Q: How can a small binder cover a patch of hydrophobic strand residues while also suiting the charged side chains around it? That is the problem posed by this site on a DUF4258 domain-containing protein from Chitinophagaceae.

The target: MGKQKYTYLLAILVLAVLFWINRGQRGDAGSKAPAGAGSGGYESMIDRQGARLIFSKHARCRMGCRQIDEQEVREIIASGRINADKVEDSRKGISIPLEGVTRDGQRVRIVVAPKKNREMVLVTVIDLDTEWACECP

The starting minibinder, 72 residues long: EDDFDDFFDFRFFSYMDSIFENAGFDDVFENGNGTTTTSAIAAILDEHGLTEDDYQEYLRYREYLRERGLLA

In silico complex, binder last:
């Protein structure tokens, strides 16, 4: 009887089991956190603790009409995903979107513009599911 | 709190302007085709989750700069 066939079958099963274990949540390989898309450039620009987050009057008005409060903004800054495909980088500056779901289930995008000294300006807040009418000046 | 001038929010202007520049719209009214321009602008706004209110604020800022010779 071909004992080599059993060896190949066991090896295939072991590799399949290791592949299942290594798929993780989104099927990414590896047991450690994978290198994320866009993590090399944009992540280093974001202060996840938001120690010097500047709220403009534009941003505060949009927060009001779009029902996204400061705690939710800070939660998305702390743990939201950078959407590298929506980063707007030009000679006028860079705007980096952070996305997440608030505790009450809103899907939101928090757009920040990094500055010097770990400052970030809150550019705007966006509800990705609902269009809110805003009477902002 | 913030010290920004409410009349002109430079960061919001720069964000909107970069969106249109990166989509190939350096001057959103230069071609003069209102219907096609309106449809293309609406698609760009929808792609970014922005609204007509955001666009009108951006247009007010561009007009302010244009009147003062600050647009190229």
């Amino acid at each position: 009887m071909g004992k080599q066939k059993y060896t190949y079958l066991l090896a295939i099963l072991v590799l399949a089991v290791l592949f299942w274990i290594n798929r993780g949540q989104r099927g990414d390989a590896g047991s450690k956190a994978p290198a994320g898309a866009g993590s090399g450039g944009y992540e280093s620009m974001i202060d996840r603790q938001g120690a010097r987050l500047i709220f403009s009057k534009h941003a505060r008005c949009r927060m009001g009409c779009r029902q996204i409060d400061e705690q939710e903004v800070r939660e998305i800054i702390a743990s939201g995903r950078i959407n590298a495909d929506k980063v707007e980088d030009s000679r006028k500056g860079i705007s980096i979107p952070l996305e997440g779901v608030t505790r009450d289930g809103q899907r939101v995008r928090i757009v920040v513009a990094p500055k010097k000294n770990r400052e970030m300006v809150l550019v705007t807040v966006i509800d990705l599911d609902t269009e809110w009418a805003c009477e902002c000046p | 709190e913030d010290d920004f001038d409410d009349f002109f929010d430079f960061r919001f202007f720069s964000y909107m302007d970069s969106i249109f520049e990166n989509a190939g719209f350096d001057d959103v009214f230069e071609n003069g085709n209102g219907t096609t321009t309106t449809s293309a602008i609406a698609a760009i706004l929808d792609e970014h989750g922005l609204t007509e209110d955001d666009y009108q604020e951006y247009l007010r800022y561009r007009e302010y700069l244009r009147e003062r010779g600050l647009l190229a």

A: All structures and binding effects here are computed predictions, not experimental measurements. At the start, the binder's first helix lies across target V111, V121 and V123, while acidic residues on its fourth helix face target R62 and R66.

Q: The first trial is E57->I, in helix 4. Does it tighten or loosen the modelled complex?

A: It loosens the modelled complex. Binder E57 hydrogen-bonds to target H58 and forms a salt bridge with R62. Isoleucine can do neither, and its new contact with target C136 and P137 apparently fails to compensate.

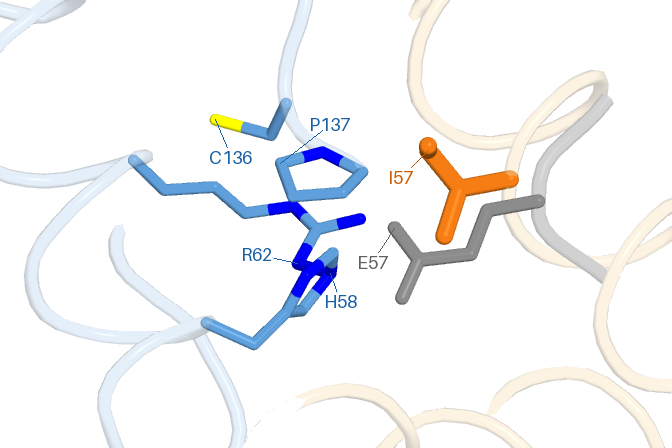
E57->I near target H58, R62, C136 and P137, with the old side chain gray, the new one orange and target residues blue. Dashes in these pictures mark polar contacts in a single prediction; the text follows the consensus of the predictions, so the two can differ.

Q: How would you classify F10->Y, in helix 1: affinity-enhancing, affinity-reducing or neutral?

A: Predicted to be about neutral. Either ring only grazes target K92, and the added hydroxyl finds no partner on the target. F10 stays.

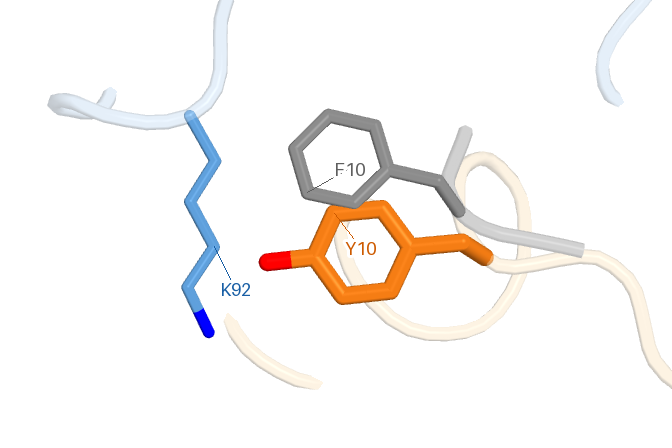
F10->Y beside target K92.

Q: Would E1->Y, at the binder's N-terminus, tighten or loosen its grip?

A: Likely neither, by the prediction. Neither residue makes lasting contact from this loop. Binder Y15 gains contact with target T124 without evident benefit, so the starting design stands.

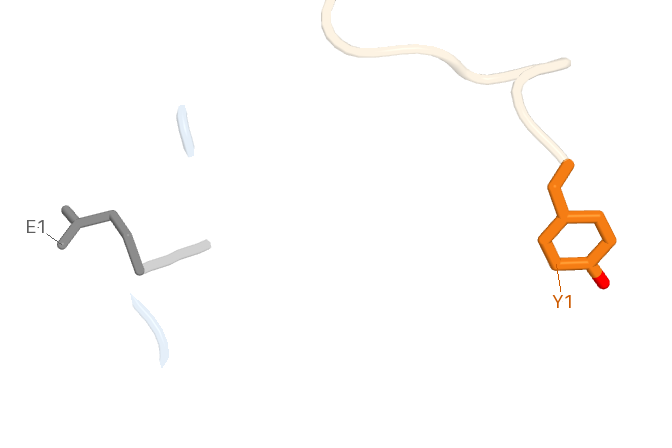
E1->Y, with the old binder laid onto the new pose and no target residue close enough to draw.

Q: What does F12->L, in helix 1, do to the complex?

A: It is predicted to loosen it greatly. Binder F12 rests against target H58 and V123, whereas the leucine variant has no reliable placement. Leucine is also hydrophobic, which suggests that the ring's size or flat shape matters.

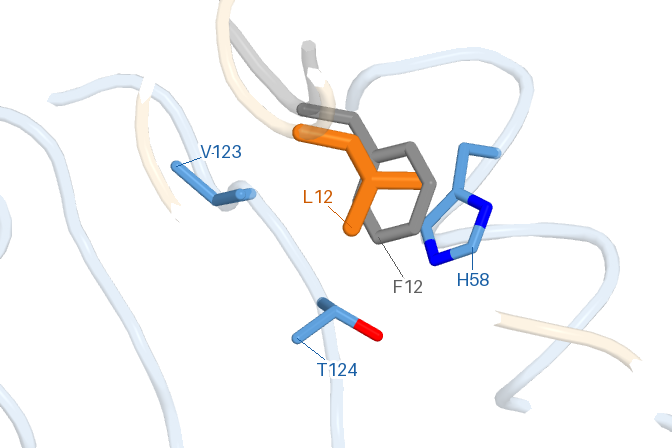
F12->L among target H58, V123 and T124.

Q: Does N22->D, further along helix 1, enhance or reduce affinity?

A: It enhances predicted affinity, giving a new best design so far. The local chemistry doesn't explain this, since a hydrogen bond to target E88 gives way to two neighbouring negative charges. The benefit may lie elsewhere: binder S18 switches its hydrogen bond from target S90 to E88, and binder F12 gains contact with target T124.

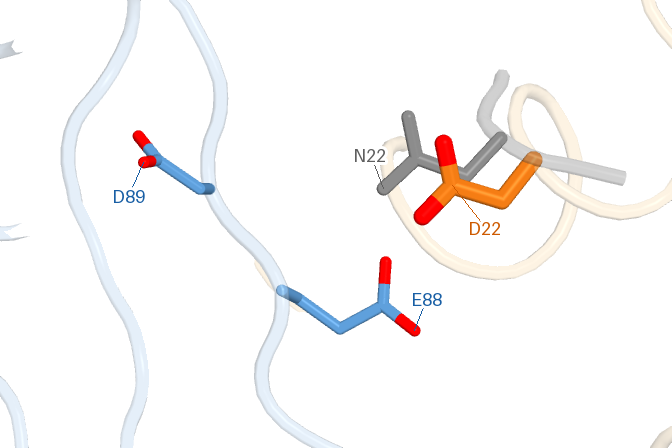
N22->D near target E88 and D89.

Q: How does the grip respond to D6->R + D9->N + D22->V?

A: It is expected to be far looser, with no dependable binding position. Beforehand, binder D6 in the opening loop skims target K57, D9 in helix 1 hydrogen-bonds to target S56 and touches H58, and D22 sits near target E88. Arginine might repel K57, but no single swap can be blamed.

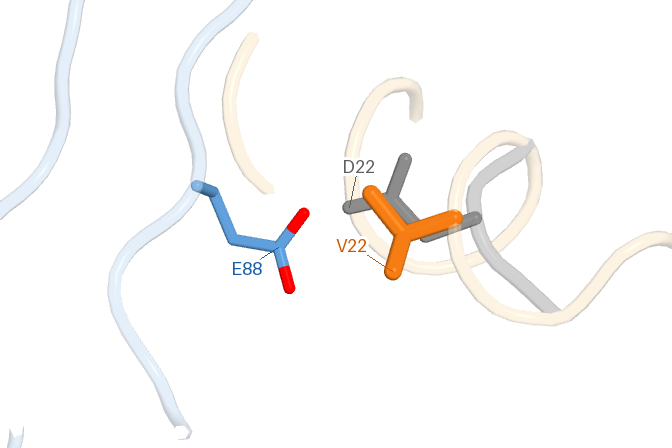
D22->V near target E88, with the variant laid onto the earlier design's pose.

Q: Does R11->Y, in helix 1, tighten or loosen the complex?

A: It tightens the computed complex and is kept. Arginine touches target V121, while tyrosine covers both A113 and V121. An uncharged ring plausibly suits this hydrophobic patch beside positive K115. Binder F8 also settles against target I54 and S56, and binder D5 against target K57, although binder D9 loses its hydrogen bond to S56.

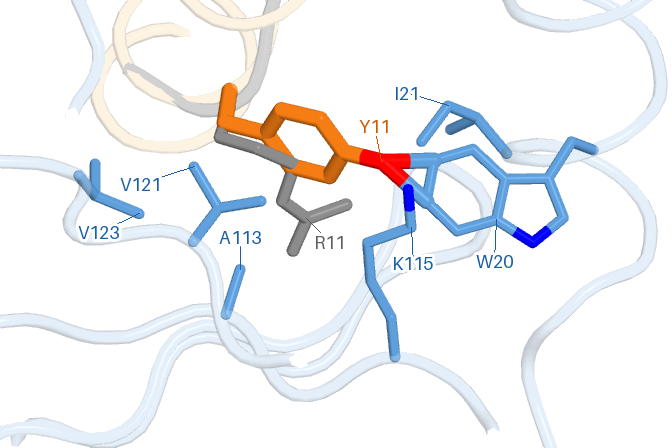
R11->Y near target A113, K115, V121 and V123, with the old binder laid onto the new pose.

Q: How would you classify D9->N on its own?

A: Affinity-reducing, in the prediction. Binder D9 now hydrogen-bonds to the backbone of target K57 and H58, while asparagine merely brushes H58. A negative side chain may hold those backbone groups better in this setting, and D9 stays.

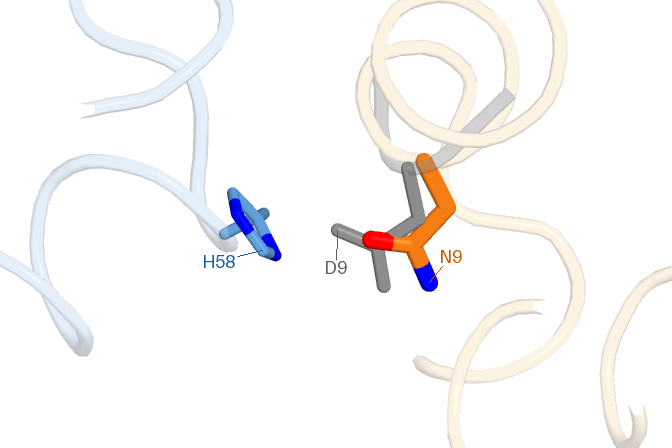
D9->N beside target H58, with the old binder laid onto the new pose.

Q: Would F8->G, in helix 1, tighten or loosen the grip?

A: Loosen it sharply, the prediction says. Binder F8 lies against target I54, S56 and V121, and without it no trustworthy arrangement emerges. Glycine removes that hydrophobic cover and may also destabilize the helix.

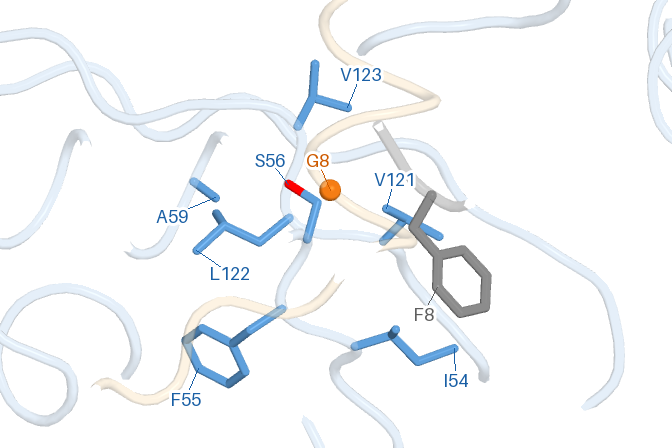
F8->G near target I54, S56 and V121, with the variant laid onto the earlier design's pose.

Q: What happens to the complex with D3->Y + F8->G + S14->Y?

A: The modelled complex loosens. Binder position 3, in the opening loop, makes no stable contact before or after, and G8 only skims target S56 and V121. In helix 1, Y14 touches target K92 as serine does, but binder D17 loses its salt bridge to that lysine. Losing the F8 ring probably contributes, though the contacts don't explain why the setback is smaller than with F8->G alone.

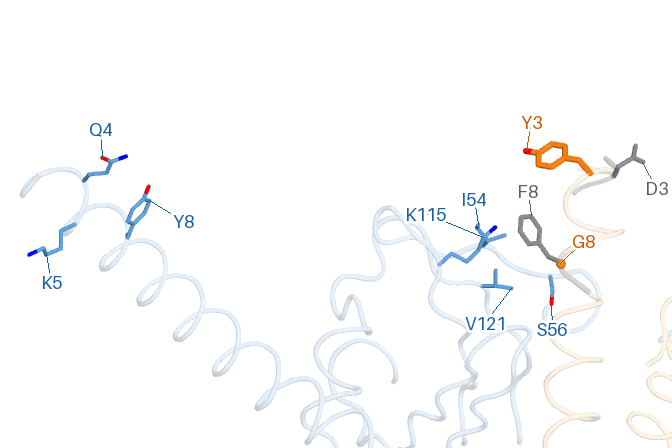
F8->G and D3->Y, with target residues including I54, S56, K115 and V121.

Q: Is Y15->H + H48->F + L50->I enhancing, reducing or neutral?

A: It reduces predicted affinity. In helix 1, H15 keeps tyrosine's contacts with target S95, V111 and V123 and adds a hydrogen bond to S95, but loses E88. In helix 3, F48 trades a backbone hydrogen bond with target R109 for contact with K86. In the following loop, I50 loses leucine's contact with target I126. The binder also shifts, drawing its F8 away from target I54 and S56, so the cost cannot be assigned to one swap.

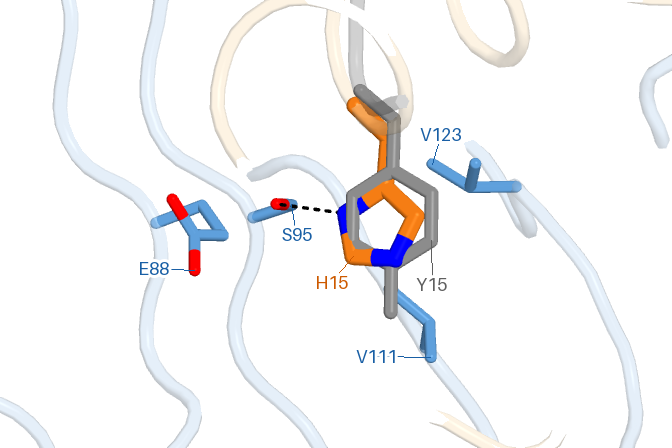
Y15->H among target E88, S95, V111 and V123, with the old binder laid onto the new pose.

Q: What would E1->R + Y11->M + S14->L do to the grip?

A: The predicted grip is much weaker. Binder position 1 still has no lasting contact, and L14 touches target K92 just as serine does. M11 keeps target V121 but loses A113. The missing ring may matter, but such modest contact changes don't fully explain so large a drop.

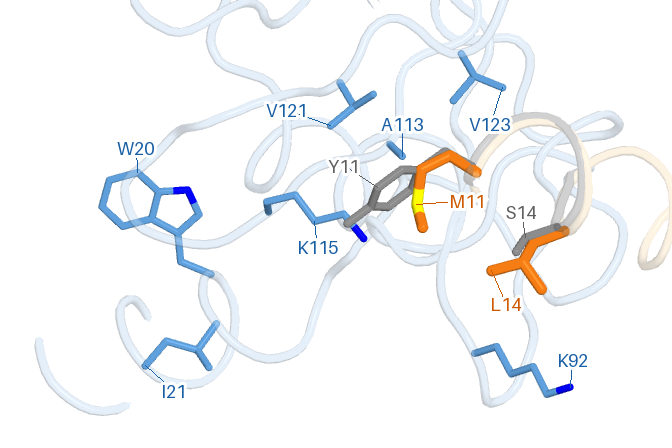
Y11->M and S14->L, with target residues including K92, A113, K115 and V121.

Q: Does D3->Y + D9->N + A72->P tighten or loosen the complex?

A: It tightens the modelled complex, and all three swaps enter the best design so far. Where D3 has no stable contact, binder Y3 nestles against target K57, H58 and P137. Binder N9 keeps aspartate's hydrogen bonds to the K57 and H58 backbone and adds one to target S56. Binder D2 and D6 engage K57 as D5 lets go, while position 72, at the C-terminus, remains unengaged.

Context seems to matter, since D9->N alone fares worse and Y3 finds no partner in the trial containing F8->G. Perhaps Y3 and N9 support each other, but no swap can be credited separately.

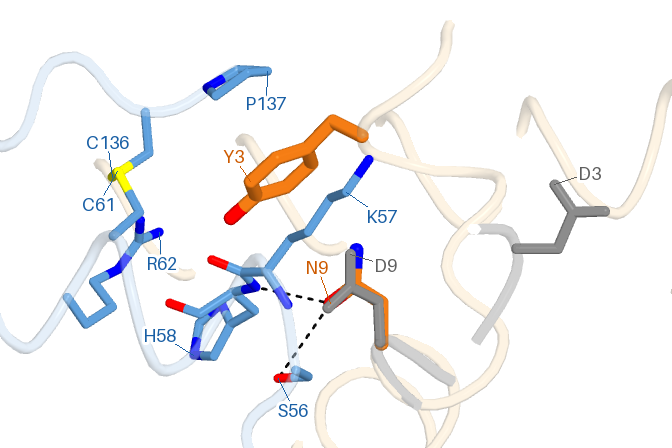
D9->N and D3->Y near target S56, K57, H58 and P137.

Q: How would you classify F8->V + F12->Y + E57->V?

A: Strongly affinity-reducing in the prediction, with no convincing bound arrangement. Valine offers less surface than binder F8 to target I54, S56 and V121. Y12 brings a hydroxyl to where phenylalanine meets target H58, V123 and T124. V57 cannot reproduce glutamate's bonds to target H58 and R62. Any of these could contribute.

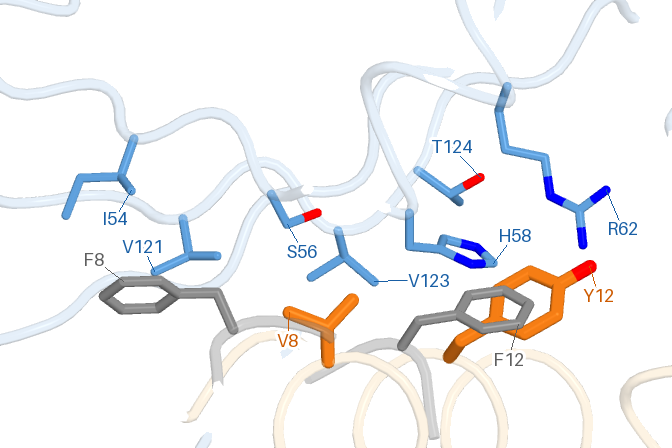
F12->Y and F8->V, with target residues including I54, H58, V121 and V123.

Q: Would S14->Y alone tighten or loosen the grip?

A: Loosen it, as computed. Serine lightly touches target S90 and K92, whereas tyrosine leans on R91 and K92. Meanwhile, binder Y3 loses target K57 and H58, and binder D2 loses its hydrogen bond to K57. The added bulk may disturb how the opening loop sits, and S14 stays.

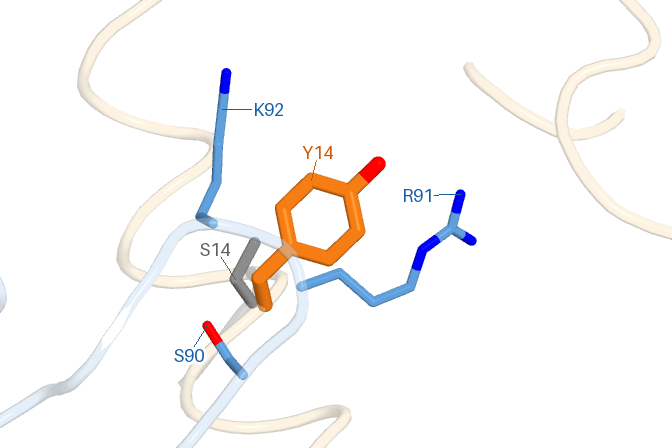
S14->Y beside target S90, R91 and K92.

Q: With Y3 and N9 in place, what does F8->G do to the complex?

A: It greatly loosens the predicted complex. With the ring gone from target I54, S56 and V121, the binder again cannot be placed reliably. The added loop contacts apparently cannot substitute for it.

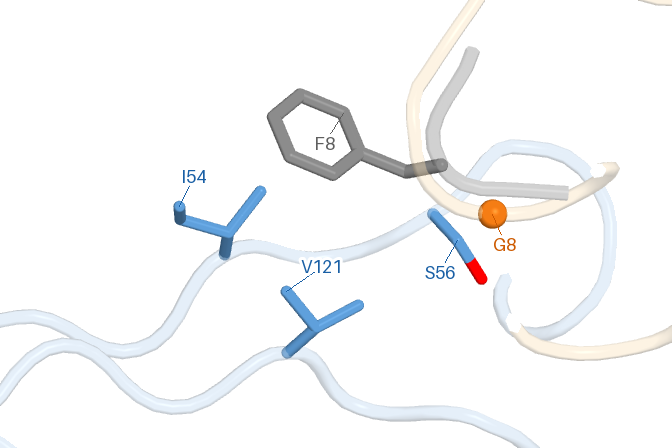
F8->G near target I54, S56 and V121.

Q: And is F10->Y enhancing, reducing or neutral in this background?

A: Roughly neutral for predicted affinity, so F10 stays. Phenylalanine now rests on target K92, which tyrosine only brushes, while binder Y11 gains contact with target K115. These small changes may offset each other.

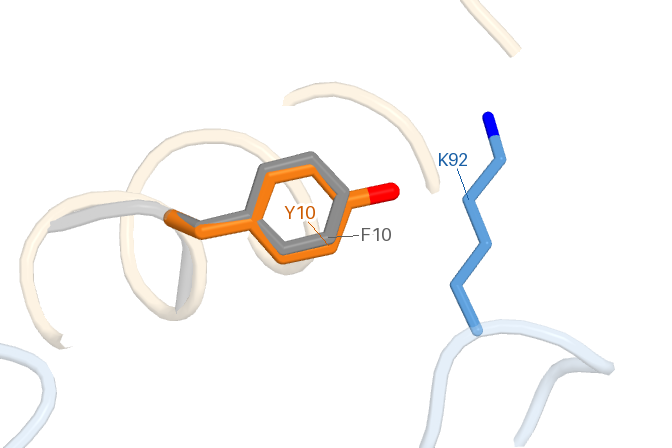
F10->Y next to target K92.

Q: Which design is best overall?

A: The one carrying D3->Y + D9->N + R11->Y + N22->D + A72->P. It is predicted to bind far better than the start, and its interface is modelled with confidence.

Its sequence: EDYFDDFFNFYFFSYMDSIFEDAGFDDVFENGNGTTTTSAIAAILDEHGLTEDDYQEYLRYREYLRERGLLP

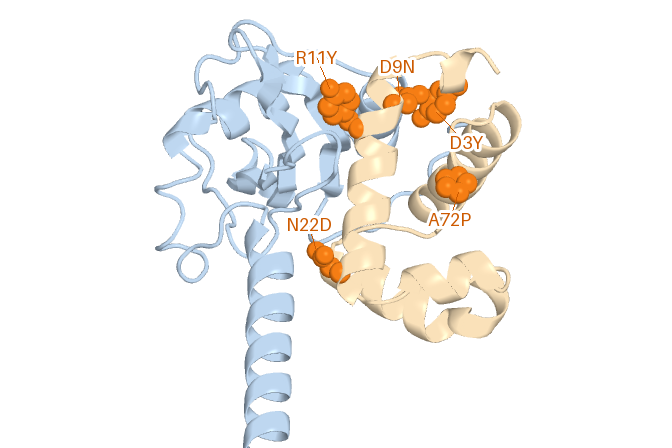
The whole final complex, with the target pale blue, the binder pale orange and side chains that differ from the start as orange spheres.

Q: So what does this target want from a binder?

A: The predictions favor an aromatic face on helix 1: F8 against target I54 and V121, Y11 against target A113 and V121, and F12 against target H58 and V123. Binder Y15, H48 and L50 extend the interface, though they are only changed together.

Around that face, they favor polar partners. Binder E57 supplies an acid for target H58 and R62, alongside the untested salt bridges from binder D54 to target R62 and R66. Near target S56, K57 and H58, the favored combination has a ring at binder position 3 and a small hydrogen-bonding side chain at 9. Aspartate is preferred to asparagine at 22, perhaps indirectly.

They argue against glycine at binder position 8, leucine at 12, a bulky ring at 14 and a hydrophobic replacement for E57. Tyrosine at 1 or 10 makes little predicted difference.